Nanobody side chains at the surface of a Rieske protein

The site on this target mixes greasy leucine, valine and proline side chains with charged groups and exposed backbone, across both strands and loops. A binder has to cover the nonpolar parts without leaving the neighbouring polar groups short of partners. The target is a Rieske 2Fe-2S domain-containing protein from unclassified Caldilineaceae, possibly just one domain of it, and the binder is a 113-residue nanobody.

Target sequence: MRKNMTLQTPSINRREFLVYSWAASVVVVTSQIAIANGLLMYPRFRAGEFGGEFHWGSLSALPSPDAPPQSNPIGKFWLVNTAEGPRALYMVCPHLGCLYKWVAANNRFECPCHASQFTREGMLIRGPAPRGLDQFAVEVTDGTEVVVQTGRRIKGLPRS

Starting nanobody: EVQLVESGGGVVQPGGSLRLSCVASRIGYKLYIVAWYRQTPGNQRDWLATIFLADTTHYADSVKGRFTVSRDNAKNTVYLQMNSLRPEDTALYYCRDALNQYWGQGTLVTVSS

Here is the predicted structure of the unmutated complex.
């Protein structure tokens, strides 16, 4: 008799239980397939890959602003501390995409392709480049760790 | 998005003093390394001074001895104290977060008699 509703559990017959169990299994399987396909179809940059994070070190251990630039070819940047603050300079010359180099004798960056020259701060000195060196964002995590975000590129200052 | 806000600009006579302030627009955004710049019309921004952690400071030769950068960590504010101002110091003054490369809108300083 279906008369009294004093918190009796709804009766689920054997057929309904099997249908719900089958539907739940289908949802679980299809969700797993969707998640797996999503992970395979949407590439993500990981730490230590270009486009991802590169850890530089402790904020308190920043080198002197006179220290030589340090290259990170995997992250495609030069790490330089300057009197204006630390910078991660994109290794690619903004003219036609050659890789420029640090020339210690001249205390500047020089691009070998068309002789564009840049300060250690990334400012254009001379040559055909339309702007200074692009940079990657430099952030602080956990209040103390300096991280270079190679997924966030900032255009260099335009030619003056 | 974080923006820096400069304040304290104004008109002052030659030989006078001004103190500029720099704060972040977002509460809780900590300023670790801040650089000050100035710009006159038609020119690039000129770097003036930077304050690092442990309050280590660096100055451009053009302002060394006249300008002092300082920090109040309790207020999360960076200051630029400008003394012995000259007419050639007239410019739009900016602060920048030297880590995340956020800029302020600028505050105008005019030094004239």
């Amino acid at each position: 008799m279906r008369k009294n509703m004093t918190l009796q559990t709804p009766s689920i017959n054997r057929r309904e239980f099997l249908v719900y169990s089958w539907a739940a299994s289908v949802v679980v399987v299809t969700s797993q397939i969707a998640i797996a396909n999503g992970l395979l179809m949407y590439p993500r940059f990981r730490a230590g890959e270009f486009g991802g994070e590169f850890h530089w070190g402790s904020l308190s251990a920043l080198p002197s602003p006179d220290a030589p630039p340090q290259s990170n070819p995997i992250g495609k940047f030069w790490l330089v501390n300057t009197a204006e603050g630390p910078r991660a300079l994109y290794m690619v010359c903004p003219h036609l995409g050659c890789l420029y180099k640090w020339v210690a004798a001249n205390n500047r960056f020089e691009c070998p392709c068309h002789a564009s020259q840049f300060t250690r701060e990334g400012m254009l000195i001379r040559g055909p480049a339309p702007r200074g060196l692009d940079q990657f964002a430099v952030e602080v995590t956990d209040g103390t760790e300096v991280v270079v975000q190679t997924g966030r590129r900032i255009k260099g200052l335009p030619r003056s | 998005e974080v923006q820096l806000v400069e304040s304290g600009g104004g008109v002052v006579q030659p030989g006078g003093s001004l103190r500029l302030s720099c704060v972040a627009s977002r509460i809780g955004y900590k300023l670790y390394i801040v650089a000050w710049y100035r710009q006159t019309p038609g020119n690039q921004r000129d770097w003036l001074a930077t304050i690092f952690l442990a309050d280590t400071t660096h100055y451009a030769d053009s302002v060394k001895g006249r300008f002092t950068v300082s920090r109040d960590n309790a207020k999360n504010t960076v200051y630029l104290q400008m003394n012995s101002l000259r007419p050639e110091d007239t410019a739009l003054y900016y602060c920048r977060d030297a880590l995340n490369q956020y800029w302020g809108q600028g505050t105008l300083v005019t030094v004239s008699s």

Nothing here is measured: the structures and all effects on binding come from a model. Residues are numbered sequentially along each chain, not by an antibody scheme. Every swap is in the nanobody, and each variant is made from, and compared with, the best design so far.

1. Thr50→Arg, in CDR2, is predicted to be damaging. The threonine hydrogen-bonds to the backbone of target Ala83, whereas the arginine variant cannot be placed reliably. A long, charged side chain probably fits badly where a short hydroxyl reaches the backbone. The starting design stays.

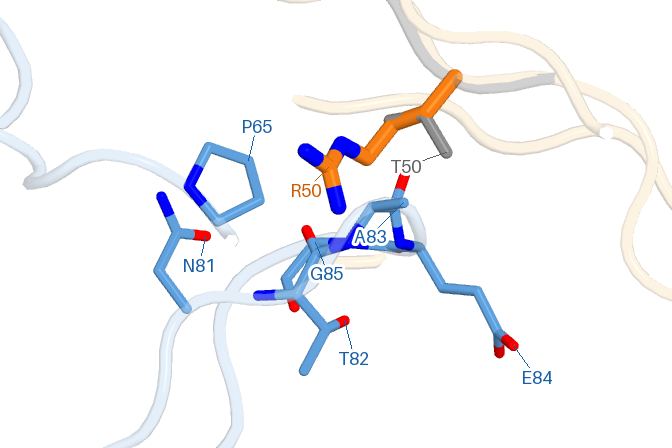
Thr50→Arg is overlaid on the earlier pose near target Ala83 and Glu84, with the old side chain gray, the new one orange and target residues blue. In every panel, a dashed line is a polar contact in that particular model; the text follows the consensus of the predictions, so the two can differ.

2. Tyr32→Lys, Thr50→Asn and Leu99→Phe together give a poorer predicted binder. In CDR1, Tyr32 rests against target Leu59 and Val140. In CDR3, Leu99 contacts target Pro86, Val138 and Val140 and pairs its backbone with Val138. Those positions and the hydrogen-bonding Thr50 all change at once, and with no trustworthy pose the blame cannot be divided. The swaps are dropped.

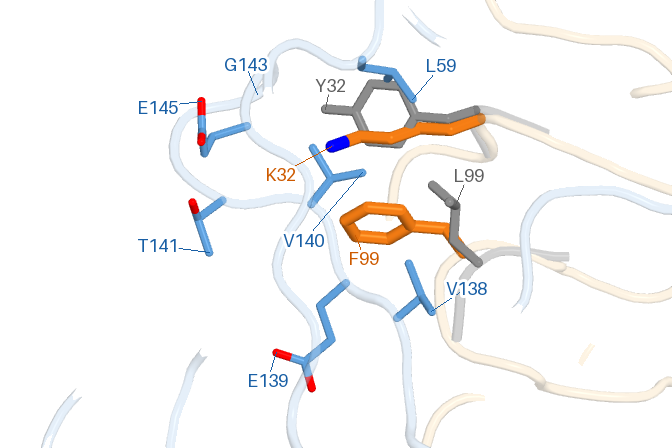
Leu99→Phe and Tyr32→Lys are overlaid on the earlier pose beside target Leu59, Val138 and Val140.

3. Leu53→Val, Arg96→Trp and Asn100→Tyr are jointly expected to hurt, and are discarded. Leu53 in CDR2 touches target Leu59, and Arg96 in CDR3 lies near the like-charged target Arg87. Asn100 makes a backbone hydrogen bond with target Val138 and leans on Glu139. The new arrangement is uncertain, but two added aromatic rings may crowd CDR3.

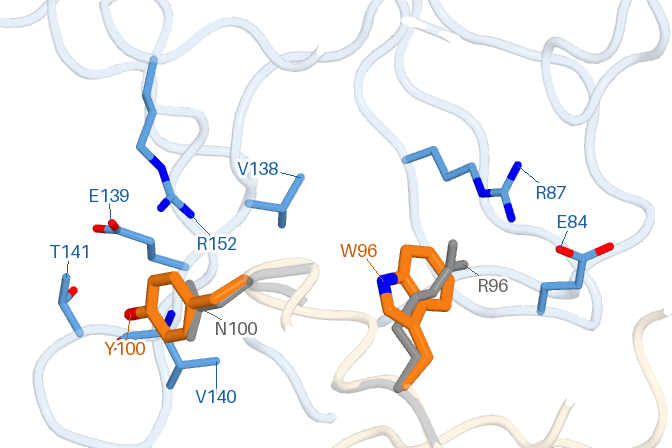
Asn100→Tyr and Arg96→Trp are overlaid on the earlier pose near target Arg87, Val138 and Glu139.

4. Tyr102→Trp, in CDR3, is predicted to be tolerated, with no real gain. The tyrosine only grazes target Arg152, so perhaps little depends on it here, though the tryptophan's placement is doubtful. Tyrosine stays.

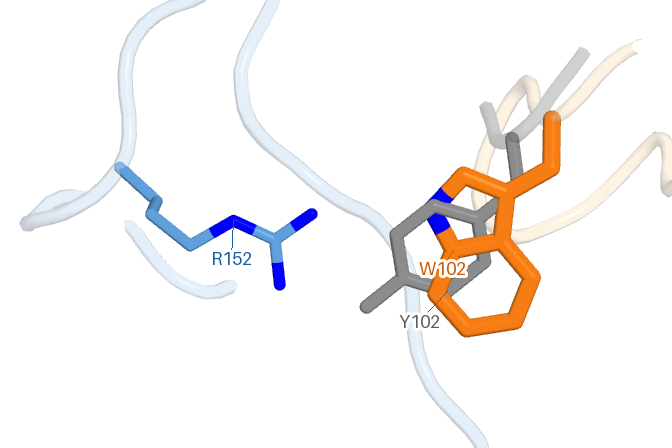
Tyr102→Trp is shown next to target Arg152.

5. With Ile33→Val and Asn100→Gln, the modelled interaction gets stronger. Ile33 in CDR1 sits against target Pro86, while the smaller valine just brushes Leu59, Gly85 and Pro86. Gln100 keeps the contacts with target Val138 and Glu139 and adds hydrogen bonds to Arg152 through both side chain and backbone. Nearby, binder Gln101 gains a hydrogen bond and close contact with target Gln135, and binder Tyr102 settles against Arg152, although binder Tyr37 loses its packing with target Glu84. Glutamine's extra methylene plausibly gives the amide the reach it needs, but neither swap is tried alone. Both are carried forward.

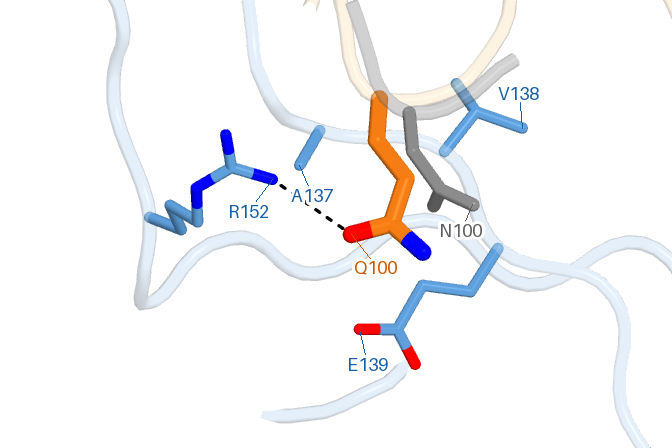
Asn100→Gln is shown with target Val138, Glu139 and Arg152.

6. Tyr32→Arg with Phe52→Met makes the nanobody much less likely to bind, by the model. Tyr32 covers target Leu59 and Val140, and Phe52 in CDR2 lies over target Gly85 and Pro86. No dependable pose emerges, but trading two flat rings for flexible chains, one of them charged, could weaken the nonpolar packing. Neither swap is kept.

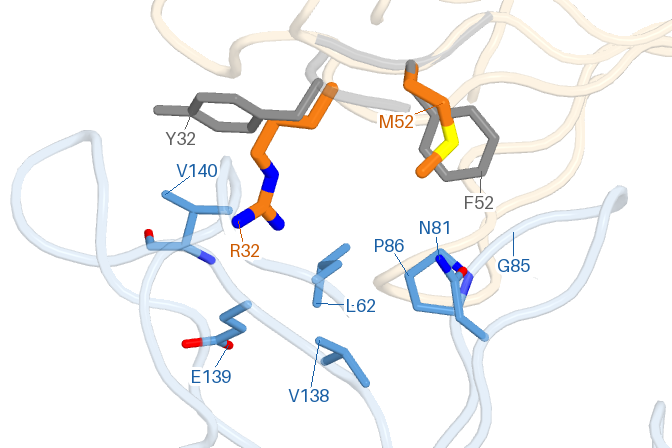
Phe52→Met and Tyr32→Arg are overlaid on the earlier pose near target Gly85, Pro86 and Val140.

7. Tyr32→Glu plus Leu53→Tyr yields a far poorer predicted binder and is set aside. Both original side chains meet target Leu59, and the model cannot say with confidence where their replacements go. A carboxylate is costly to strip of water against hydrocarbon, and a tyrosine may be too bulky at 53.

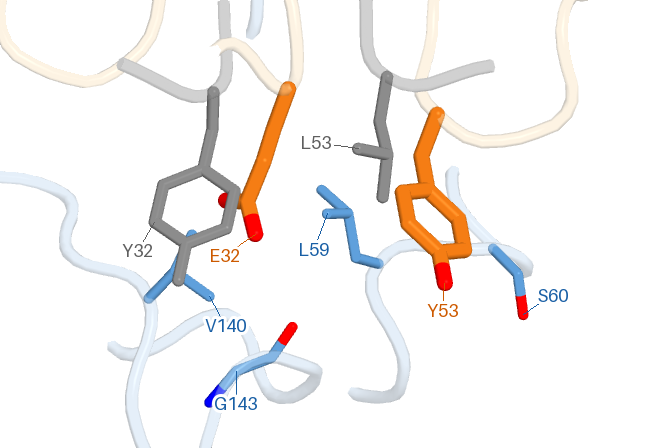
Tyr32→Glu and Leu53→Tyr are shown near target Leu59 and Val140.

8. Arg96→Asp is predicted to be severely damaging. On paper it turns a repulsion with target Arg87 into an attraction, yet the variant has no reliable pose. The contacts do not explain this. The arginine may help shape CDR3, and it stays.

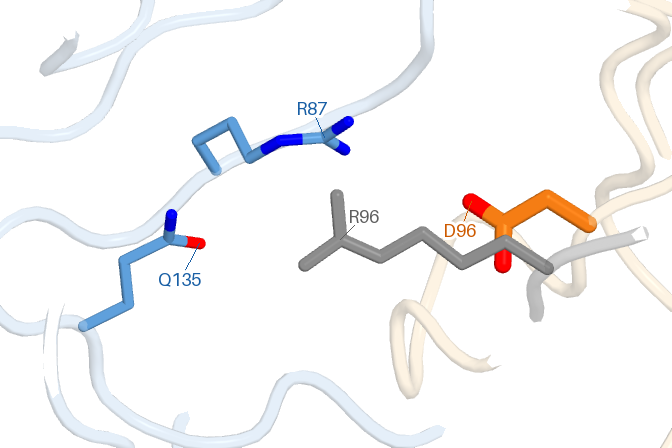
Arg96→Asp is shown with target Arg87 and Gln135.

9. Combining Tyr32→Glu, Leu53→Glu and Tyr102→Thr is expected to hurt badly. The set puts two acids where the binder meets target Leu59 and removes the ring that now lies against target Arg152. Either could be costly, and the uncertain structure does not separate them. The best design so far is unchanged.

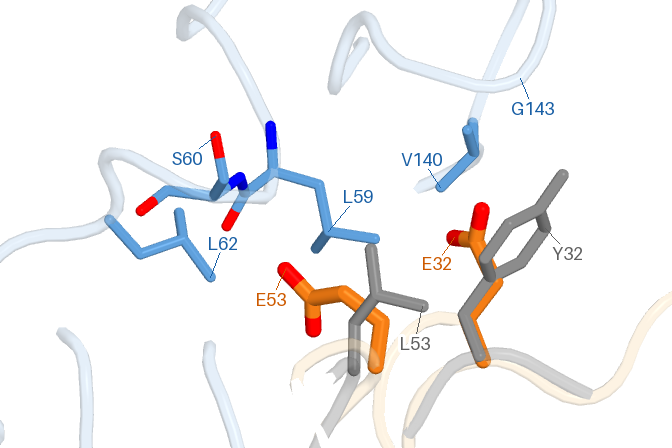
Tyr32→Glu and Leu53→Glu are overlaid on the earlier pose near target Leu59 and Val140.

10. After Gln101→Ser, in CDR3, the modelled interaction gets much weaker. The glutamine hydrogen-bonds to target Gln135 and fits against both Gln135 and Ile154. Serine is polar too but probably too short for either job, though no clear pose confirms this. Glutamine is retained.

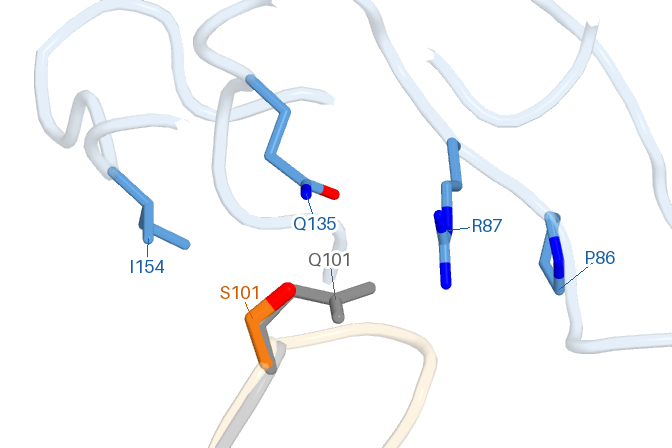
Gln101→Ser is overlaid on the earlier pose beside target Gln135 and Ile154.

11. Phe52→Ile, Ala98→Ile and Leu99→Met leave the nanobody far less likely to bind, by the model. All three original residues border target Pro86: Phe52 and Leu99 press on it, while Ala98 in CDR3 skims it along with Glu84 and Gly85. The replacements are also hydrophobic but cannot be positioned reliably, which suggests that shape matters as well as greasiness. None is kept.

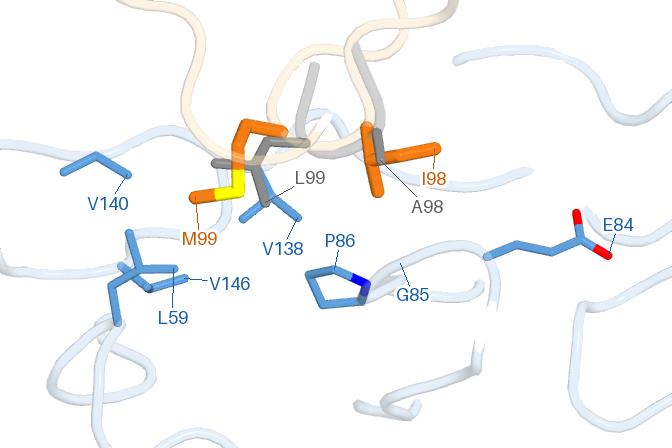
Leu99→Met and Ala98→Ile are overlaid on the earlier pose near target Gly85, Pro86 and Val138.

12. His58→Tyr, in CDR2, is predicted to be advantageous. At this stage the histidine contacts target Ala83, and the tyrosine reaches both Ala83 and Pro65. Framework Tyr37 also regains its packing with target Glu84. Aromatic faces pair well with proline rings, so the larger ring probably covers this loop surface better. This becomes the best design so far.

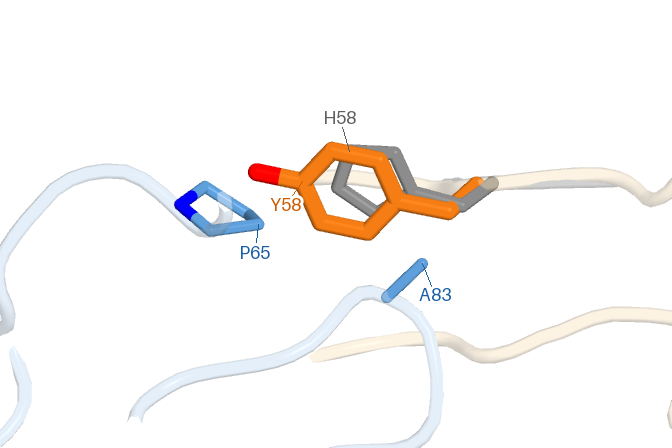
His58→Tyr is shown with target Pro65 and Ala83.

13. Phe52→Trp leaves predicted binding about the same. Phenylalanine contacts target Pro86, and tryptophan extends that to Leu59, Leu62 and Asn81. There is evidently room in the model for the indole, but a wider footprint alone brings no clear benefit. The swap is not adopted at this step.

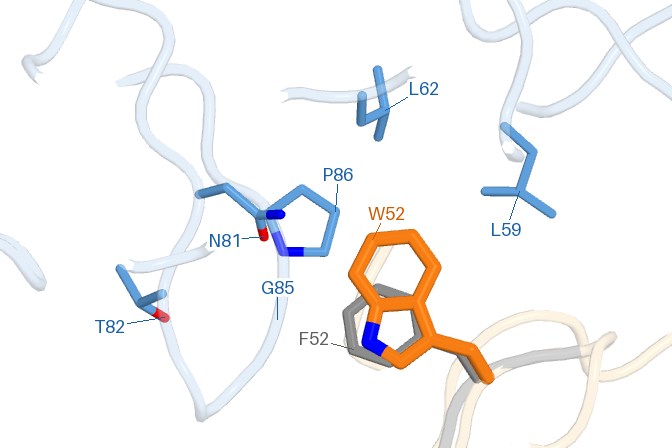
Phe52→Trp is shown among target Leu59, Leu62, Asn81 and Pro86.

14. Asp55→Ser, in CDR2, is expected to hurt a great deal. The aspartate has no persistent contact with the target, and the variant has no convincing pose, so contacts offer no explanation. An effect on loop shape or overall charge is only a guess. The best design so far stands.

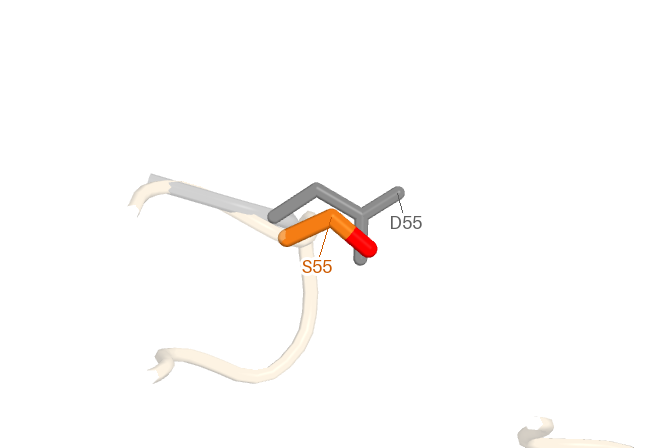
Asp55→Ser is overlaid on the earlier pose, with no target residue close enough to be drawn.

15. Phe52→Trp, Leu53→Ile and Asp55→Ser together make a better predicted binder, and all three are kept. Trp52 again spans target Leu59, Leu62, Asn81 and Pro86. Ile53 touches target Leu59 more lightly than leucine does, and Ser55 stays clear of the target. The backbone hydrogen bond between binder Gln100 and target Val138, missing from the preceding best model, returns. Alone, Trp52 is neutral and Ser55 strongly unfavorable in the predictions, while Ile53 is never isolated. The three may let CDR2 settle differently, but the credit belongs to the set.

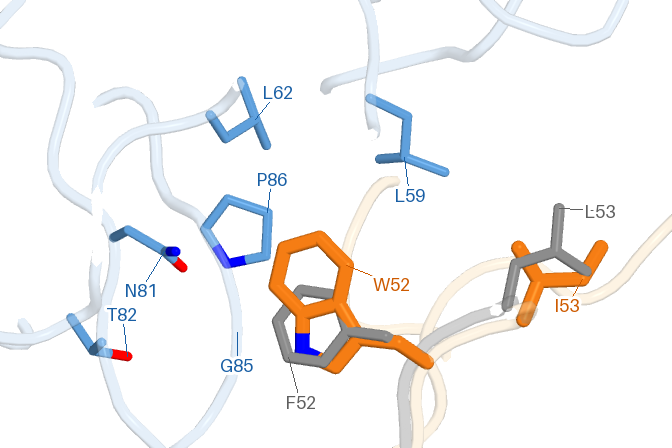
Phe52→Trp and Leu53→Ile are shown near target Leu59, Leu62, Asn81 and Pro86.

Variant 15 is the best overall, carrying Ile33→Val, Phe52→Trp, Leu53→Ile, Asp55→Ser, His58→Tyr and Asn100→Gln. It is a far better predicted binder than the start, although confidence in its interface is only moderate.

Final nanobody: EVQLVESGGGVVQPGGSLRLSCVASRIGYKLYVVAWYRQTPGNQRDWLATIWIASTTYYADSVKGRFTVSRDNAKNTVYLQMNSLRPEDTALYYCRDALQQYWGQGTLVTVSS

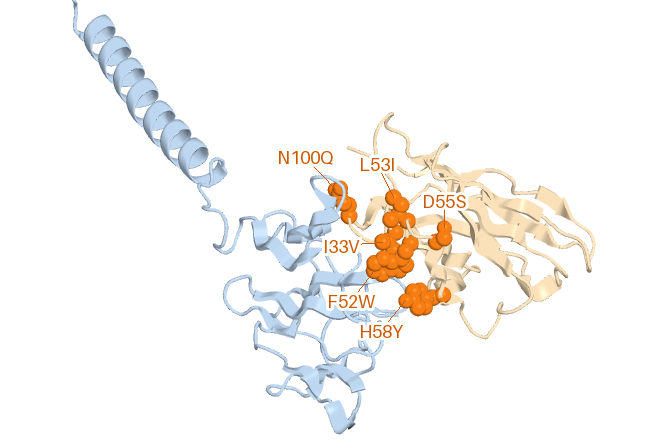
The whole final complex is shown with the target pale blue, the binder pale orange and the side chains that differ from the start as orange spheres.

Over the target's nonpolar patches, the predictions favor aromatic and aliphatic binder side chains: Tyr32 on Leu59 and Val140, Trp52 or Phe52 on Pro86, Tyr58 on Pro65 and Ala83, and Leu99 on Pro86 and Val138. Around target Ala83 and Glu84 they favor a short hydroxyl at binder position 50, supported by framework Tyr37 and Trp47. In CDR3 they favor backbone pairing with target Val138 and long neutral amides, with Gln100 reaching target Arg152 and Gln101 reaching target Gln135 and Ile154.

The clearest things to avoid in the binder, by the model, are arginine at 50, aspartate at 96 despite the nearby target Arg87, serine at 101, and serine at 55 without its accompanying CDR2 swaps. Charged side chains facing target Leu59 also look unfavorable, though they are only ever tried alongside other changes.